Client: A tryptophan marks the site, on a helix beside an open strand edge. The target is an F-box domain-containing protein from Rotaria sp. Silwood1, possibly just one domain of it.

Target: MIHIEHLPVEIWLLIFSYLEAYDLFQAFGNLNNYFNQLLASDSLSLNIELKHNDENHCRHSTSLFQSDSIIRRITFIKWIDTYRRGYCVQLIDNNIHKLIRLRSLTIGINRRYSWIFCRILYHLSSSLEYLSIKTAVPTK

Starting minibinder: MSREEQKKEFLKFLRWMKRSTKPTKEQDEIFDKIINRIENGEANIPAHIHWYPSSPKDEEEEEEEEE

Here is the predicted structure of the unmutated complex.
Amino acid sequence: MIHIEHLPVEIWLLIFSYLEAYDLFQAFGNLNNYFNQLLASDSLSLNIELKHNDENHCRHSTSLFQSDSIIRRITFIKWIDTYRRGYCVQLIDNNIHKLIRLRSLTIGINRRYSWIFCRILYHLSSSLEYLSIKTAVPTK
Amino acid sequence: MSREEQKKEFLKFLRWMKRSTKPTKEQDEIFDKIINRIENGEANIPAHIHWYPSSPKDEEEEEEEEE
């Protein structure tokens, strides 16, 4: 008889790779030591979404950038809301040299942050597989 | 949208940013390096540009944010 909590580690890591990091940590982050070890695995790639209209989600997601072991596992970043465009751009820029596995980026920017964006793009230009940019139509 | 159309749209965006920001000499050189890498096929980023209407609130926030 196979118990669901004894699934192979590879199967759990595959399931986790389909979840956004906030949802992943909310669902599994304080269950037991077995899941905590899986969540800390270097093999587990992390998908980060930053939703400024959800204070708890935004606070948790930005706090993940305080951990080098988490930053190096981030493969996907998506900024869903454009209202606070500066936070995402600055988080990425401050950690750009640690985002060694980042492949997919969706962000909002405006002209105030164009130099920071240029710097980010310069570092990611050879490794990025997807880029989506939300920006305001020029007034002039 | 084809890969060539995406590339052209991305280059239009980068050139627009360069013109719009009045970059310093160093910034200008980096814009040119990125543009050249993309033009020459040395960097191949599938970029998607989504334009939305400006609002007075967005402009006020740009002036009030830390710089």

How do they meet?

Consultant: Every structure and outcome here is a computer prediction, not a measurement. The binder's first two helices cover the target surface around Trp115, Leu121 and Tyr122. Its strand pairs with target residues 131 to 137, and its acidic third helix lies near target Arg85, Arg111 and Arg112. The binder has 67 residues, so any higher number belongs to the target. Each candidate is compared with the parent, the best design so far.

Client: For binding, is Ile34Phe, in the second helix, an improvement or a regression?

Consultant: Neither; it is predicted to perform on par, so the parent stays. Ile34 rests against target Leu121 and Tyr122. The phenylalanine cannot be placed reliably, leaving its contacts uncertain.

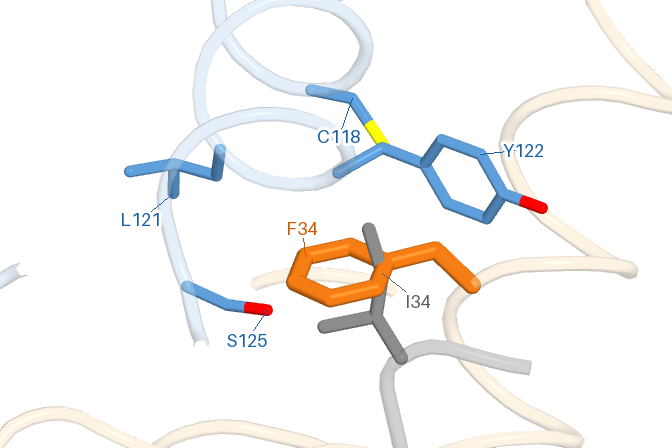
Ile34Phe near target Leu121 and Tyr122, with the old side chain gray, the new one orange and target residues blue. The close-ups each come from a single predicted structure, whose polar contacts are dashed; some don't hold up in repeat predictions, and the text doesn't count them.

Client: Glu61Asp, in the third helix, would impair recognition. True?

Consultant: Not true; predicted recognition stays steady. A backbone hydrogen bond to target Arg112 gives way to contact with Arg84, apparently an even trade.

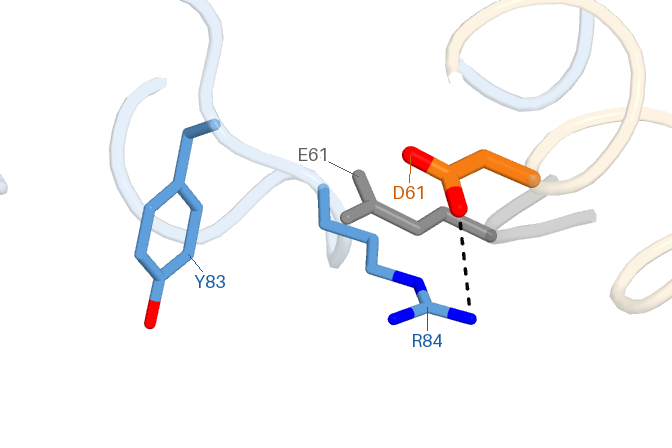
Glu61Asp with target Tyr83 and Arg84.

Client: Suppose the strand takes Pro46Ile. Is that an upgrade?

Consultant: Yes, a predicted upgrade, and the new parent. Proline touches target Glu129 and makes a backbone hydrogen bond with Leu131. Isoleucine keeps that bond, adds one with Glu129 and leans on Tyr130. It supplies the backbone NH that proline lacks, which probably extends the strand pairing.

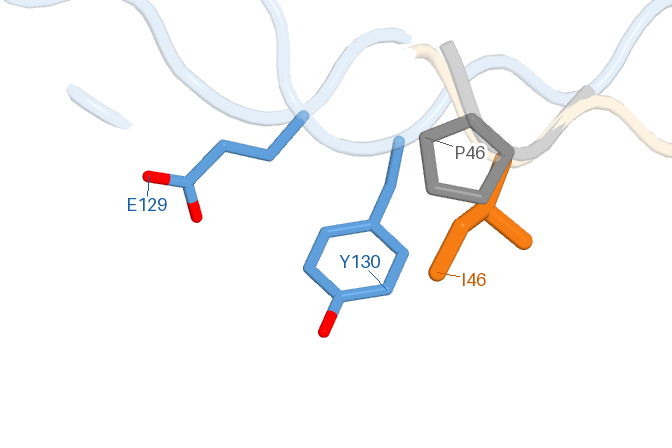
Pro46Ile with target Glu129 and Tyr130.

Client: Is Tyr52Phe/Glu66Ile a step forward or back?

Consultant: Neither, in the predictions. Phe52 preserves the tyrosine's backbone pairing and its packing on target Lys134, Thr135 and Ala136, so the hydroxyl looks dispensable. In the third helix, Ile66 gives up the glutamate's contact with Arg112.

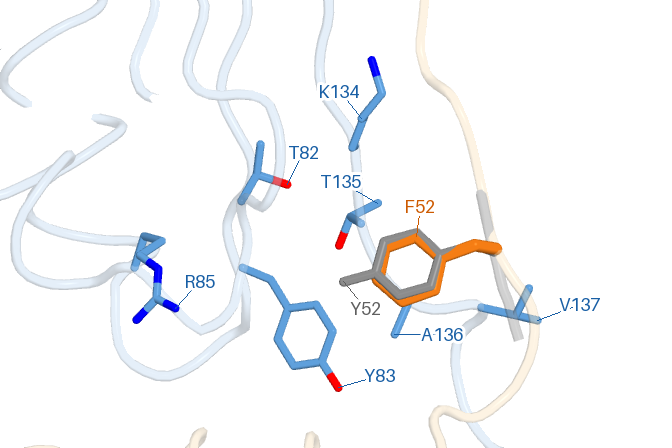
Tyr52Phe with target Lys134 to Val137 and nearby Arg85.

Client: Gln27Lys, in the second helix, would hurt recognition. True?

Consultant: Not true; recognition is predicted to improve, and Lys27 is carried forward. Both side chains lie against target Trp115, but lysine offers a positive charge that may favor the aromatic ring. Elsewhere, binder Phe13 gains contact with Phe117, Asp58 with Ala136, and Glu61 hydrogen-bonds to Asn110, so the benefit may be distributed.

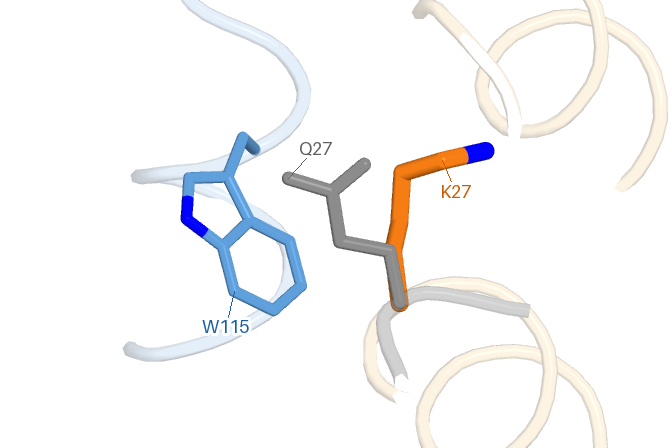
Gln27Lys with target Trp115.

Client: Would swapping in Glu62Leu be an upgrade?

Consultant: No, more of a wash as modelled. In the third helix, Glu62 touches target Asn110 and Arg111, while leucine keeps only Asn110. Binder Glu64 also loses its salt bridge to Arg112, suggesting that this region tolerates some rearrangement.

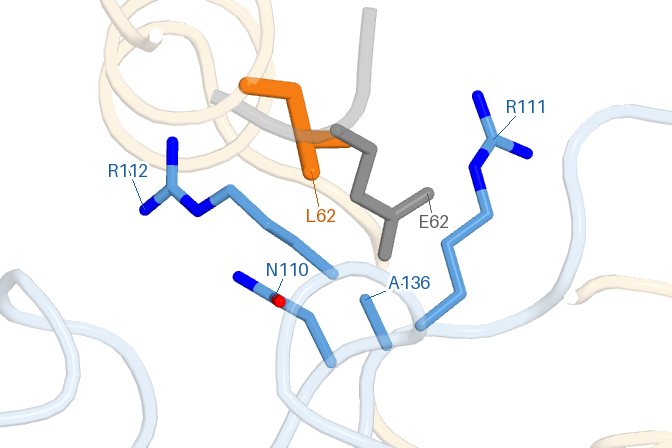
Glu62Leu with target Asn110, Arg111 and Arg112.

Client: Is Lys27Met/Glu61His an improvement or a regression?

Consultant: A predicted regression. Methionine still meets target Trp115, but without a charge. His61 has no lasting contact, whereas the glutamate touches Arg85 and hydrogen-bonds to Asn110. Either substitution could be responsible.

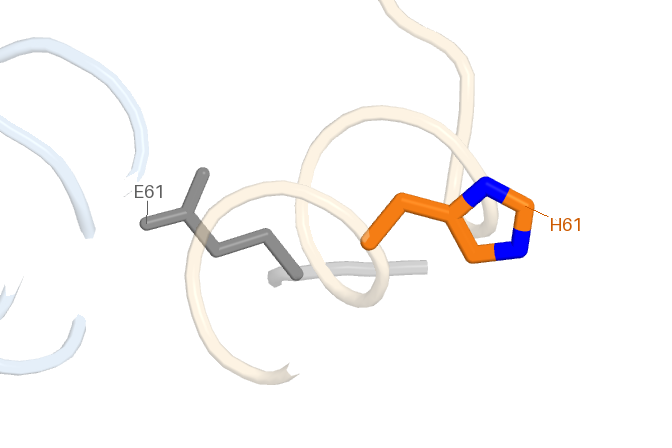
Glu61His, with the old binder laid onto the new pose and no target residue close enough to draw.

Client: Glu64Tyr would impair recognition. True?

Consultant: Not true; computed recognition holds steady. The glutamate's salt bridge to target Arg112 becomes a glancing tyrosine contact. Exposed salt bridges compete with water, which may explain why this one is expendable.

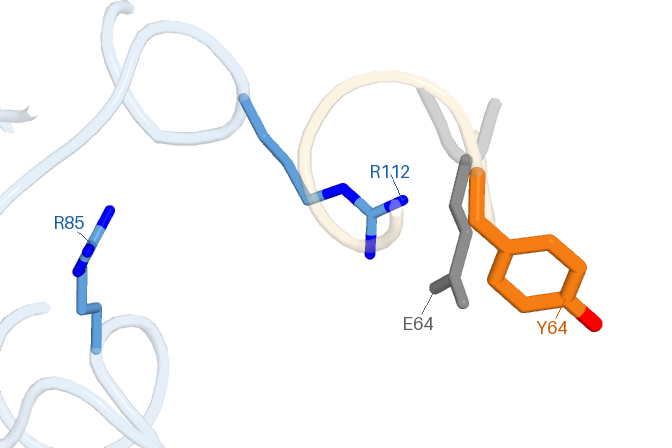
Glu64Tyr with target Arg85 and Arg112.

Client: Suppose we take Ile45Met/Lys57His. An upgrade?

Consultant: No, a predicted downgrade. In the loop before the strand, Ile45 sits on target Leu128 and Leu131. Methionine also reaches Leu121, Ser125 and Glu129, but binder Ala43 loses Ser125. Position 57 moves from Tyr83 to Arg85. Touching more of the target need not mean fitting better, though neither substitution can be singled out.

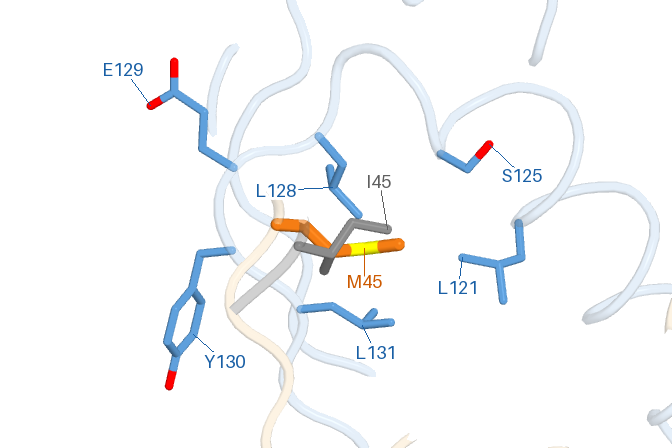
Ile45Met with target Leu121, Ser125 and Leu128 to Leu131.

Client: Does Ile46Val improve on the parent or fall behind?

Consultant: Neither; it is expected to match it, and Ile46 stays. Valine retains the backbone bonds to target Glu129 and Leu131 and the contact with Tyr130. Both residues are beta-branched and suit strands, which seems to matter more than their size.

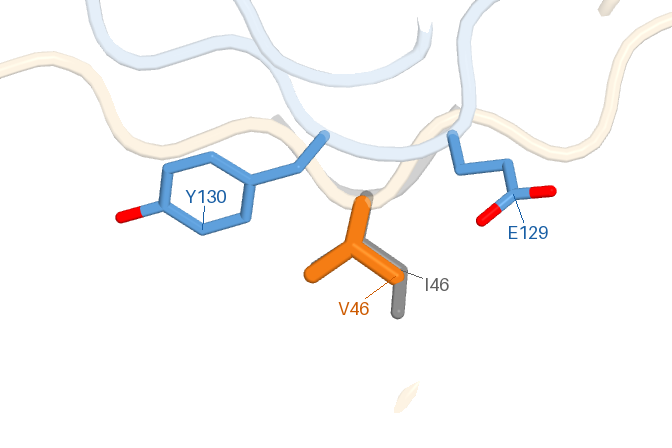
Ile46Val with target Glu129 and Tyr130.

Client: His48Val, further along the strand, would impair recognition. True?

Consultant: Not true; the prediction is about level. Valine loses the histidine's contact with target Tyr130 but keeps the backbone bonds to Leu131 and Ile133. Those appear sufficient to match the parent.

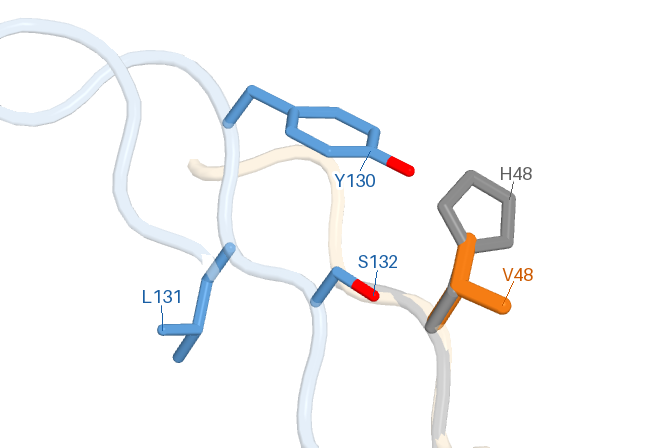
His48Val with target Tyr130, Leu131 and Ser132.

Client: Would Met17Thr, in the first helix, be an upgrade?

Consultant: No, a downgrade in the model. Threonine keeps the methionine's contact with target Ser114 and adds Cys118, but binder Leu14 loses Leu121 and Ile30 loses Cys118. A short, branched, polar residue is less suited to a helix and may disturb the surrounding packing.

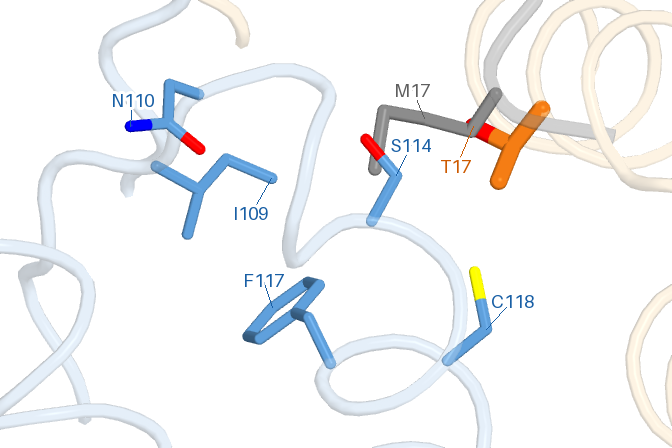
Met17Thr with target Ser114, Phe117 and Cys118.

Client: Is Ala47Leu, in the strand, an improvement or a regression?

Consultant: A regression, as predicted for binding. Alanine only grazes target Leu131, while leucine presses on Leu131 and Ile133. Meanwhile, binder Phe13, Leu14 and Ile49 lose Phe117, Leu121 and Ile133 respectively. The extra bulk probably displaces its neighbors.

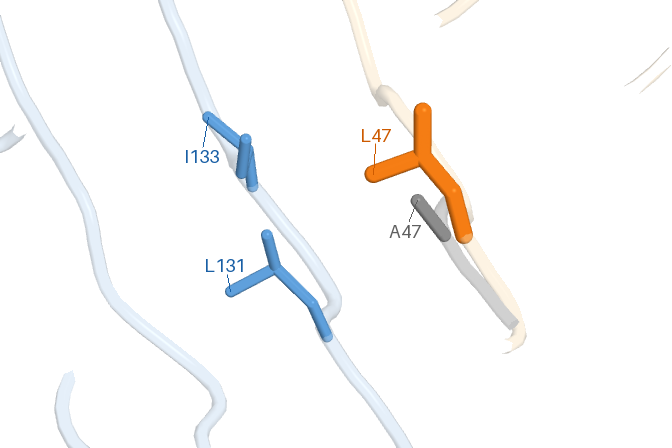
Ala47Leu with target Leu131 and Ile133.

Client: His48Glu/Glu65Ala would impair recognition. True?

Consultant: Not true; predicted recognition improves, and both substitutions enter the parent. Glu48 keeps the backbone pairing and the contact with target Tyr130, and adds a hydrogen bond to that tyrosine, whose hydroxyl suits a carboxylate. Ala65 settles against Arg111 and Arg112, where the glutamate has no stable contact. The credit cannot be divided between them.

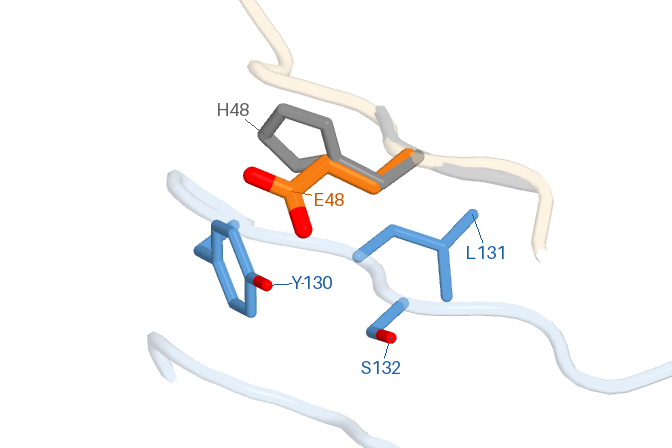
His48Glu with target Tyr130, Leu131 and Ser132.

Client: Suppose the strand takes Ile49Phe. An upgrade?

Consultant: No, a large predicted downgrade. Both residues contact target Ile133, while elsewhere binder Met17 loses Arg111, Glu59 loses Thr139 and Glu61 loses Arg112. The local contact does not explain so large a drop, though a rigid ring may fit poorly here.

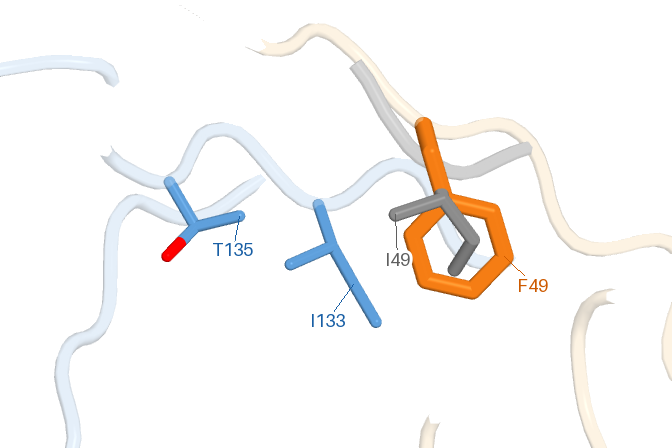
Ile49Phe with target Ile133 and Thr135.

Client: Is Lys57Phe/Glu62Asp better or worse for binding?

Consultant: Worse, by prediction. Phe57 loses the lysine's faint contact with target Tyr83. In this parent, Glu62 makes a salt bridge to Arg111 and a hydrogen bond to its backbone, but the shorter aspartate only brushes that loop. Lost reach is a plausible cause, yet the substitutions come together, and leucine at 62 is tolerated in an earlier parent.

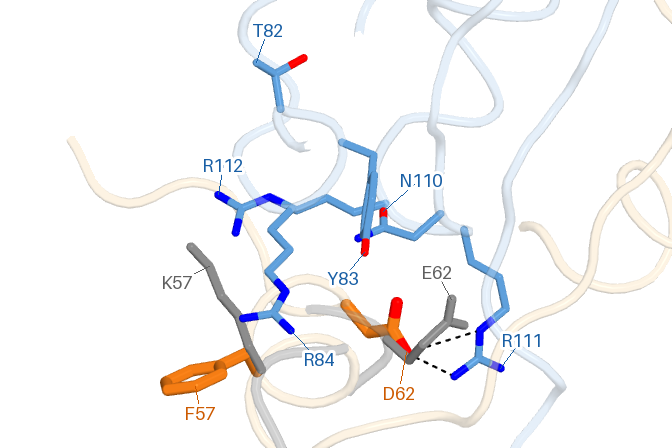
Lys57Phe/Glu62Asp with target Tyr83 and Asn110 to Arg112.

Client: Lys57Glu would impair recognition. True?

Consultant: Not true; modelled recognition is much the same. The light touch on target Tyr83 disappears and the charge reverses, so the lysine seems to contribute little.

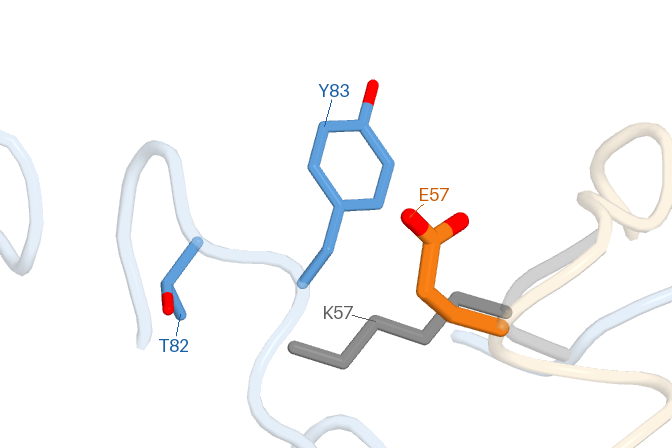
Lys57Glu with target Thr82 and Tyr83.

Client: Would Ala47Leu/Glu48Pro be an upgrade?

Consultant: No, a steep predicted downgrade, with the binder shifting position. Pro48 loses the backbone bonds to target Leu131 and Ile133 and the hydrogen bond to Tyr130. Leu47 merely skims Glu129. Proline's missing NH probably breaks the pairing, though Leu47 is also unfavorable alone in an earlier parent.

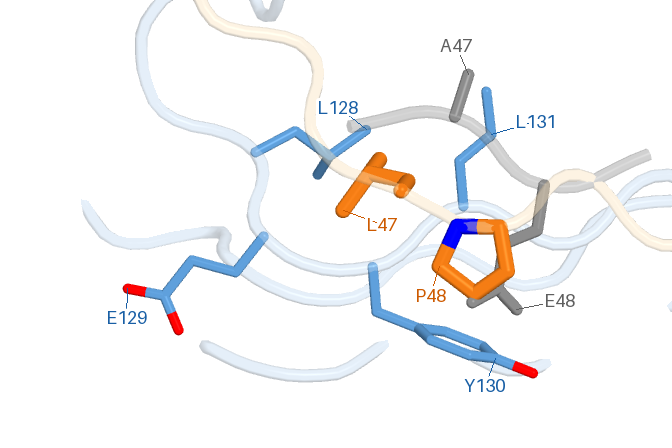
Ala47Leu/Glu48Pro with target Leu128 to Leu131, the old binder laid onto the new pose.

Client: Is Phe31Tyr, in the second helix, an improvement or a regression?

Consultant: A predicted improvement, and it is kept. Phenylalanine contacts target Cys118. Tyrosine retains that, adds packing on Ser114 and Phe117, and hydrogen-bonds to both the side chain and backbone of Ser114. Its hydroxyl likely anchors the ring to a polar spot within this hydrophobic surface.

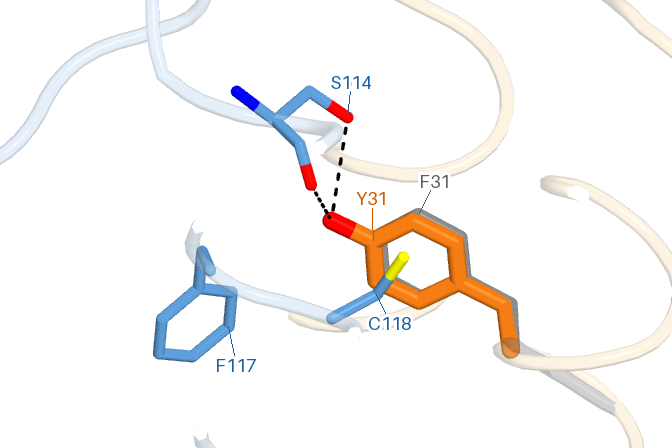
Phe31Tyr with target Ser114, Phe117 and Cys118.

Client: Which design comes out best overall?

Consultant: The one carrying Gln27Lys/Phe31Tyr/Pro46Ile/His48Glu/Glu65Ala. It is predicted to bind far better than the start, with a confidently modelled interface.

Final sequence: MSREEQKKEFLKFLRWMKRSTKPTKEKDEIYDKIINRIENGEANIIAEIHWYPSSPKDEEEEEEAEE

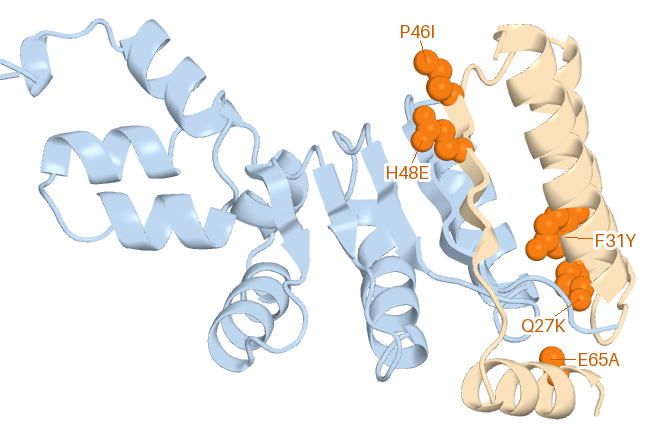
The whole final complex, target pale blue and binder pale orange, with side chains that differ from the start as orange spheres.

Client: What does this target want from a binder?

Consultant: The predictions favor continuous backbone pairing along target Glu129 to Val137. On the binder's strand, that means isoleucine or valine at 46, a small residue at 47, isoleucine at 49 and either tyrosine or phenylalanine at 52. Glu48, which bonds to Tyr130, is favored together with Ala65.

Against the target's helical surface, they favor hydrophobic packing from binder Phe10, Phe13, Leu14, Met17, Ile30 and Ile34, with Lys27 beside Trp115 and Tyr31 bonding to Ser114. The acidic third helix complements the target's arginines, but tolerates several individual substitutions.

They disfavor proline in the paired strand, extra bulk at 47 or 49, and threonine at 17, where a contact kept or gained comes with losses elsewhere.